# Tuning a helical minibinder against a cupin, one candidate at a time

The binder covered a surface formed mainly by β-strands of a cupin from Halorubrum distributum. Aromatic and aliphatic side chains made up the middle of this patch, and charged ones lay around its rim. The 67-residue minibinder met it with two helices.

Target sequence: MDVIRIDEISEENRGEYSIKRLFTEQLEHDVENVGFYRTLIPEGNKVAKHHHENLDEVLYFLTDGIVETDEEIIEFNTGDSMVLKKGDNHEIRAENGEVRLIAVKLPNHKEDKTMASS

Starting binder: NEDEEELEGLARAMLIVAQILYSQGDVEATRRFLELTKRKLKGKMGPRFRRELNYMLSIVEAEEDSQ

Folding the sequences together gives this model.
Amino acid sequence: MDVIRIDEISEENRGEYSIKRLFTEQLEHDVENVGFYRTLIPEGNKVAKHHHENLDEVLYFLTDGIVETDEEIIEFNTGDSMVLKKGDNHEIRAENGEVRLIAVKLPNHKEDKTMASS
Amino acid sequence: NEDEEELEGLARAMLIVAQILYSQGDVEATRRFLELTKRKLKGKMGPRFRRELNYMLSIVEAEEDSQ
Repeated sequence: MDVIRIDEISEENRGEYSIKRLFTEQLEHDVENVGFYRTLIPEGNKVAKHHHENLDEVLYFLTDGIVETDEEIIEFNTGDSMVLKKGDNHEIRAENGEVRLIAVKLPNHKEDKTMASS
Repeated sequence: NEDEEELEGLARAMLIVAQILYSQGDVEATRRFLELTKRKLKGKMGPRFRRELNYMLSIVEAEEDSQ
């Protein structure tokens, strides 16, 4: 049994944004584990457009934010979510203030990130 | 404060995962994930979230019992 103490979790900087790895859990079914991340994007910064090859992802917005896909630009409000499947390119932008969200990786493959050429 | 907001967000995200698992027909994974949510957030969630979580658990348990 693991206790989540957010203030004991290290902030990991990625240059234009930062993450906290909140926890991972081993599941017994087809989703073998799950990763929960808090992503913080300072105003003016972004998570560059990318997709995942071997996982699905859920974004749950704690603030307002903007996501650009290959097809459109989508505005999100606090409490909105987005489900991303294999190959879904997305870029998350903090255009009107800091963006915070929970990202869920199903399953959690730490290095499964493929940058989009744009 | 931000810590409480982030814990609330985590709880909501975990409920979304449970809903996804349920919509895929994996009732066992749904129950396990709802119980994990309950354990991870024990004592940290208000009555509204506890009622929501317990409601989802009751749906899953009824389906498991209805052979």

All structures and changes in binding described here came from computer prediction, and none was measured at the bench. Each candidate carried one or two substitutions and was compared with the template, the best design up to that point.

## 1. L10R + R32T

With L10R + R32T, the modelled interaction became much weaker. Binder Leu10, in helix 1, had rested on target Phe23 and Phe36, while Arg32, in helix 2, had formed a salt bridge with target Glu28. The candidate could not be placed reliably on the target. Pushing a charge into an aromatic patch was a plausible cause, though the two substitutions were not separated.

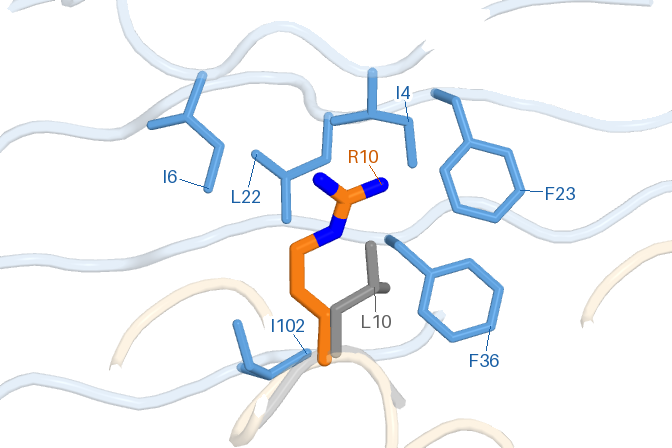
L10R overlaid on the template's pose near target Leu22, Phe23 and Phe36, with the old side chain gray, the new one orange and target residues blue. Dashes in these pictures mark polar contacts in a single prediction; the description keeps to bonds found in a majority of the models.

## 2. L36Y

L36Y weakened the modelled interaction. Binder Leu36, in helix 2, had lain against target Glu25. Tyrosine may have been too bulky there, but no dependable pose emerged to show it. The template kept its leucine.

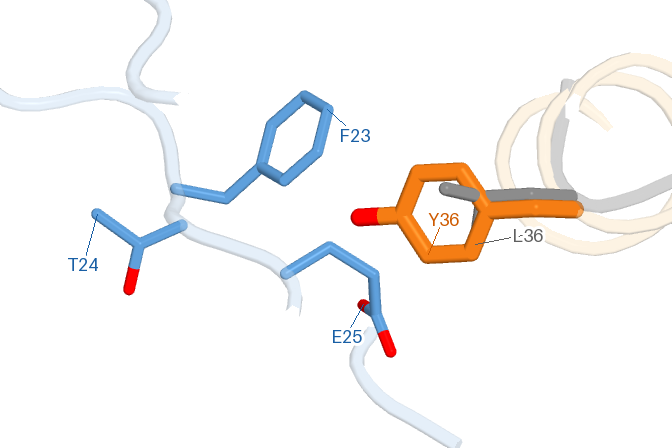
L36Y superimposed on the template's pose, beside target Phe23, Thr24 and Glu25.

## 3. L36A

The modelled interaction was weaker with L36A, and the binding pose was again uncertain. Alanine probably lacked the reach to cover target Glu25. Since both a larger and a smaller residue had lost ground, the site seemed to suit a side chain of medium size.

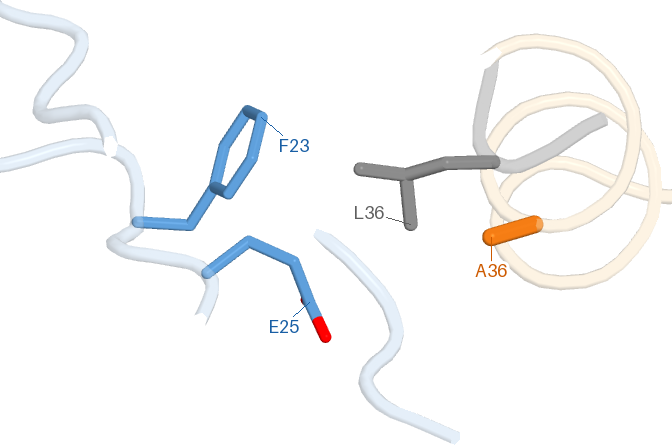
L36A overlaid on the template's pose, near target Phe23 and Glu25.

## 4. M14F

M14F gave a weaker modelled interaction. Binder Met14, in helix 1, had nestled against target Phe23 and Phe36. Methionine can bend around aromatic rings, and a rigid phenylalanine may have fitted less easily. Without a trustworthy pose, this remained an inference.

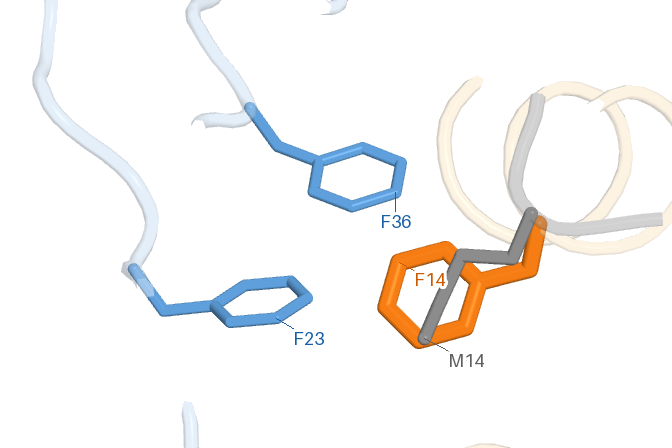
M14F superimposed on the template's pose, next to target Phe23 and Phe36.

## 5. E2R + V17T

E2R + V17T made the modelled interaction much stronger. At the start of helix 1, binder Glu2 had sat near the similarly charged target Glu98. Arg2 formed a salt bridge with that glutamate and also lay against target Arg100, despite their shared positive charge. Farther along the helix, binder Val17 had touched target Phe36 and Leu106, whereas Thr17, similar in shape but more polar, retained only Leu106.

Turning repulsion into attraction offered an easy explanation, but neither substitution was tried alone. Both entered the template.

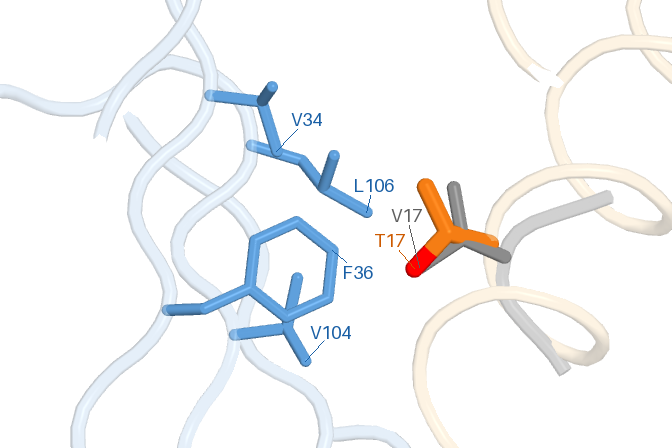
V17T among target Val34, Phe36, Val104 and Leu106.

## 6. Q24R

The modelled interaction grew stronger with Q24R. Binder Gln24, late in helix 1, had made no lasting contact with the target. The longer, positively charged arginine formed salt bridges with target Glu32 and Asp56, and binder Ile16 picked up a contact with target Val58. An idle position had apparently been put to use against an acidic part of the rim. Arg24 was carried forward.

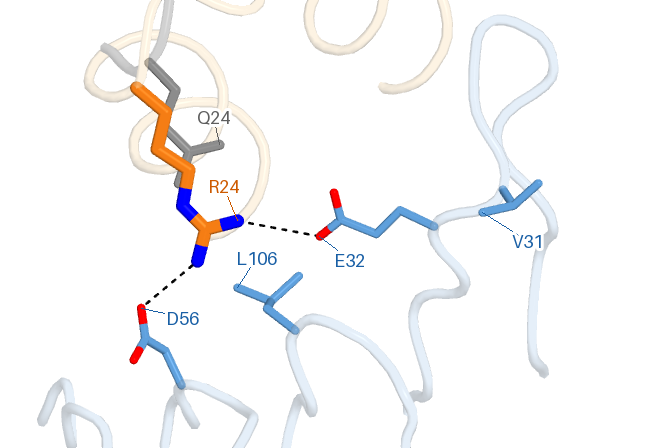
Q24R with target Val31, Glu32, Asp56 and Leu106.

## 7. K40L

K40L left the modelled interaction essentially unchanged. Binder Lys40, in helix 2, had paired with target Asp2 and leaned on target Ile4 and Phe23. Leucine gave up the salt bridge and settled against target Met1 and Phe23. Nonpolar contact seemed to make up for the lost charge pair, and the template retained lysine.

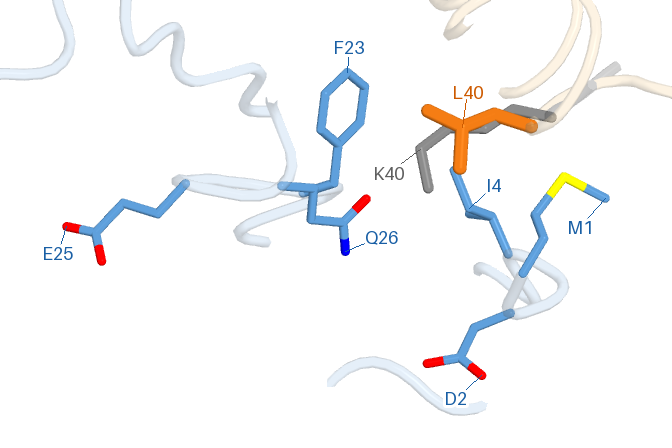
K40L near target Met1, Asp2, Ile4 and Phe23.

## 8. D3N + I16T

Together, D3N + I16T weakened the modelled interaction. In helix 1, binder Asp3 had been close to the like charge of target Asp7, and neutral Asn3 rested against that residue. Binder Ile16 had fitted against target Val58 and Tyr60, but Thr16 only grazed them and Ser81. Binder Ala13 also lost touch with target Phe36. The thinner hydrophobic packing may have outweighed any relief of repulsion, although the individual effects were unknown.

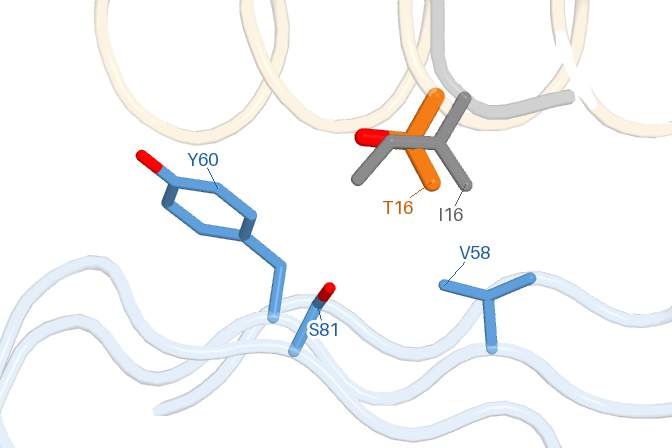
I16T facing target Val58, Tyr60 and Ser81.

## 9. L10F + R39H

A much weaker modelled interaction followed L10F + R39H. Binder Phe10 kept the leucine's contacts with target Leu22, Phe23 and Phe36, and added Ile4. In helix 2, binder Arg39 had just brushed target Asp2, while His39 had no consistent partner. The salt bridge from binder Arg32 to target Glu28 also disappeared.

These contacts did not readily explain so large a drop. Both replacements of Leu10 had fared badly, but each came with a second substitution.

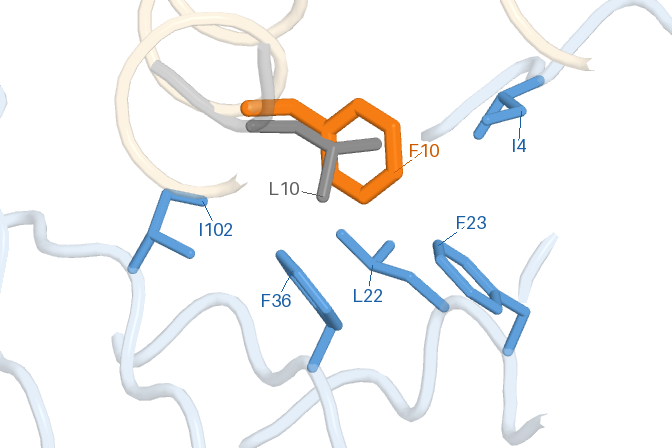
L10F surrounded by target Ile4, Leu22, Phe23, Phe36 and Ile102.

## 10. L21N

L21N sharply weakened the modelled interaction. Binder Leu21, in helix 1, had no persistent contact with the target, and the candidate yielded no reliable pose, so contacts could not account for the result. Asparagine is polar and forms helices poorly, and it may have disturbed the binder's own structure.

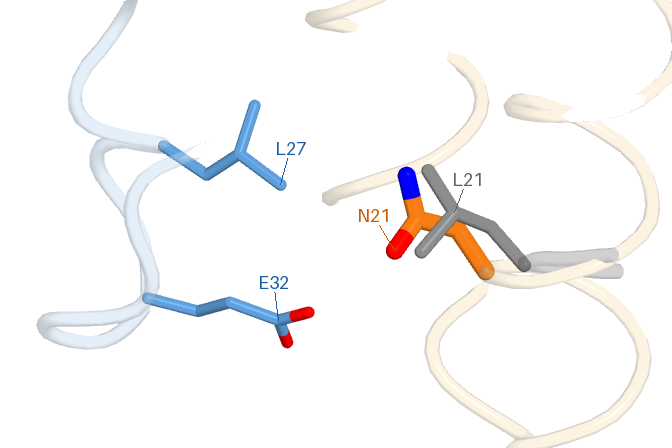
L21N overlaid on the template's pose, near target Leu27 and Glu32.

## 11. F33L

F33L strengthened the modelled interaction. In the template, binder Phe33, in helix 2, had touched target Phe36 alone, while leucine engaged both Leu27 and Phe36.

Contacts shifted elsewhere too. Binder Asp3, Leu7 and Thr17 gained target Ile6, Ile4 and Val104, respectively. Binder Ile16 lost target Val58, binder Ile20 lost target Leu106, and the bridge from binder Arg32 to target Glu28 broke. The smaller side chain seemingly let the helices settle into a better overall fit. This candidate became the template.

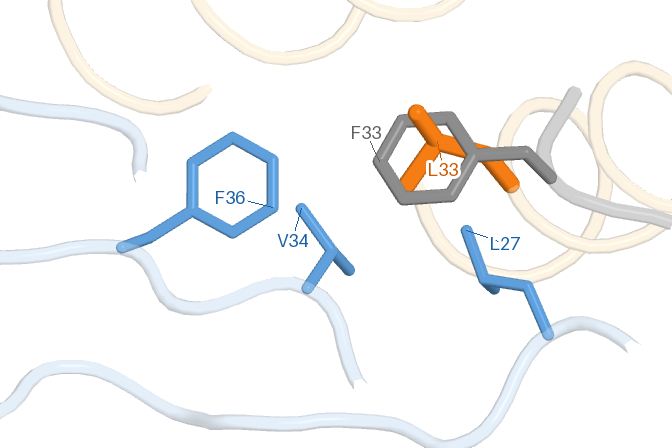
F33L beside target Leu27, Val34 and Phe36.

## 12. D3E + K40I

The modelled interaction held about steady with D3E + K40I. Binder Glu3 kept the aspartate's contact with target Ile6, added one with Asp7 and hydrogen-bonded to the backbone of both, yet its charge remained close to that of Asp7. Binder Ile40 traded lysine's salt bridge to target Asp2 for contact with Phe23, while still touching Ile4. Binder Leu7 slipped off target Ile4. Gains and losses may have cancelled, and neither substitution was kept.

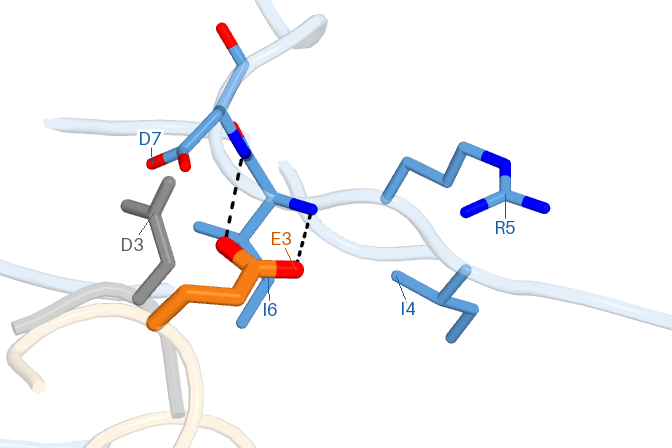
D3E alongside target Ile4, Arg5, Ile6 and Asp7.

## 13. R32K

R32K made little difference to the modelled interaction. Like arginine, binder Lys32 lay on target Leu27, and it added a salt bridge to target Glu25 and a hydrogen bond to the backbone of target Gln26. However, binder Glu28 came near the target's own Glu28, and binder Asp3 left target Ile6. New polar contacts at an exposed edge compete with water, which may be why they brought no net gain. Arginine stayed.

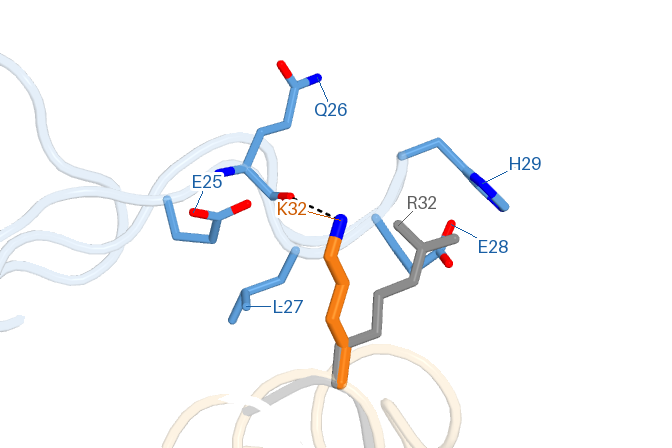
R32K near target Glu25, Gln26, Leu27, Glu28 and His29.

## 14. E28R

With E28R, the modelled interaction was about as strong as before. Binder Glu28, in helix 2, had only skimmed target His29, and arginine found no regular partner. Binder Asp26 no longer sat close to target Glu28. Reversing a charge probably mattered little at a position so loosely engaged, and the template stood.

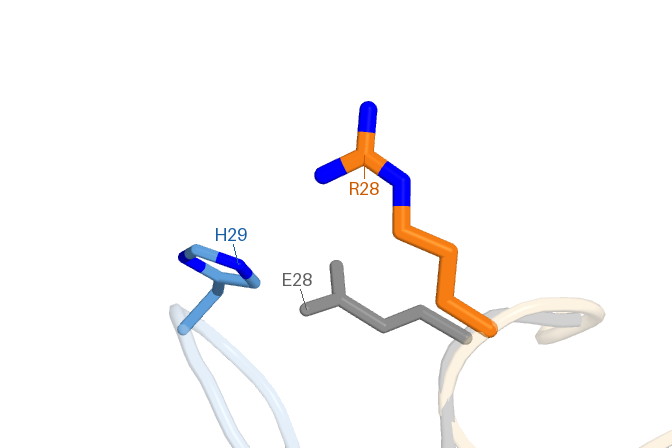
E28R near target His29.

## 15. L36Q

L36Q had no appreciable effect on the modelled interaction and was not adopted. Binder Gln36 lost the leucine's contact with target Glu25. Binder Leu10 and Leu33 also came away from target Phe23 and Leu27, respectively, while binder Leu21 gained target Val31.

The contact with Glu25 was therefore dispensable in this template. Glutamine's similarity to leucine in size might explain why it was tolerated, but tyrosine and alanine had been tried on the starting design, which may simply have been more fragile.

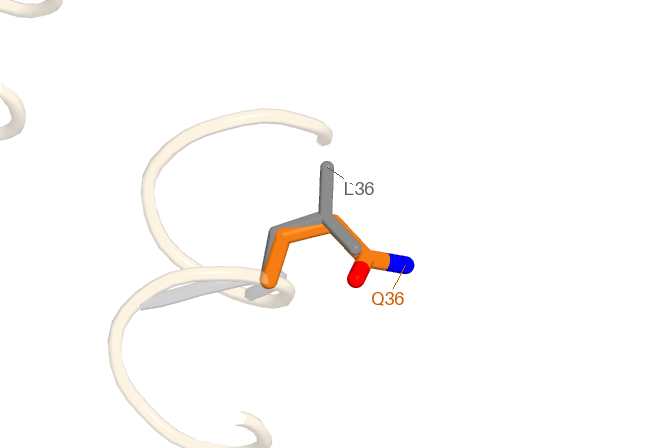
L36Q with the template laid onto the candidate's pose and no target residue close enough to be drawn.

## 16. E5D

The modelled interaction scarcely moved with E5D. Binder Glu5, in helix 1, had formed a salt bridge with target Arg100, whereas the shorter aspartate made only glancing contact with Arg100 and Leu62. Binder Asp3 also lost target Ile6. The bridge apparently contributed little, perhaps because binder Glu6 also paired with Arg100 in the template. Glutamate was retained.

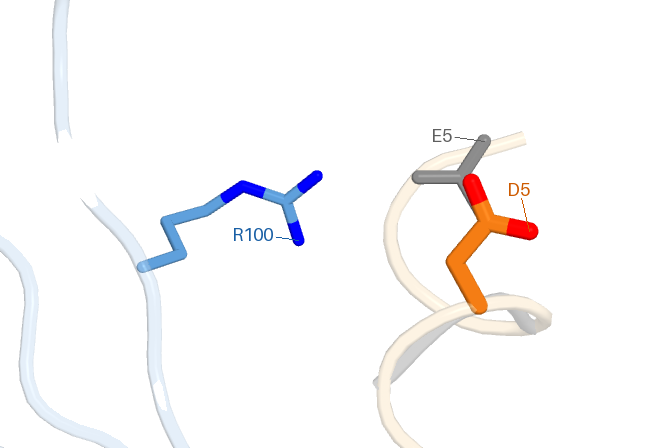
E5D opposite target Arg100.

## The resulting design

The best design was candidate 11, carrying E2R + V17T + Q24R + F33L. Its modelled interaction was much stronger than that of the starting binder, and its interface was predicted with confidence.

Final binder: NRDEEELEGLARAMLITAQILYSRGDVEATRRLLELTKRKLKGKMGPRFRRELNYMLSIVEAEEDSQ

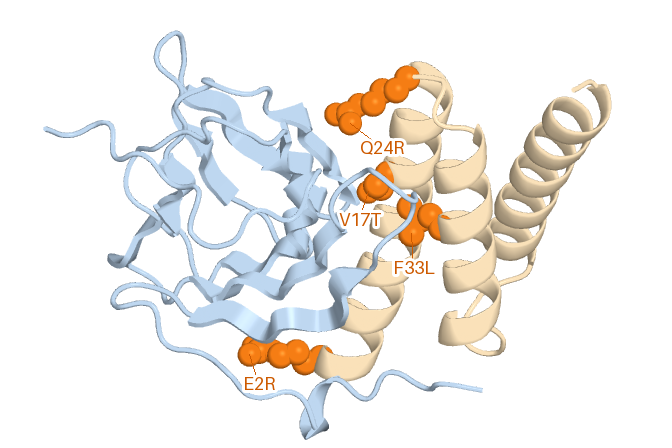
The whole final complex, with the target pale blue, the binder pale orange and the side chains that differ from the start shown as orange spheres.

## What this target wants from a binder

At the centre, the predictions favored flexible or aliphatic side chains against target Phe23 and Phe36. Binder Leu10, Met14 and Leu33 filled this role, and leucine or methionine beat phenylalanine in the single substitutions at 14 and 33. Binder Ile16 on target Tyr60 and Thr17 on target Phe36, Val104 and Leu106 extended the patch.

At the rim, they favored arginines that reached acidic residues: binder Arg24 to target Asp56, and probably binder Arg2 to target Glu98, although that change was made together with V17T. Binder Glu6 complemented target Arg38 and Arg100. Binder positions 3, 5, 28, 32 and 40 tolerated some variation without a predicted gain.

The predictions argued against phenylalanine at binder position 14, asparagine at 21 and, at least in the starting design, tyrosine or alanine at 36. Paired substitutions also cast doubt on arginine or phenylalanine at 10 and threonine at 16.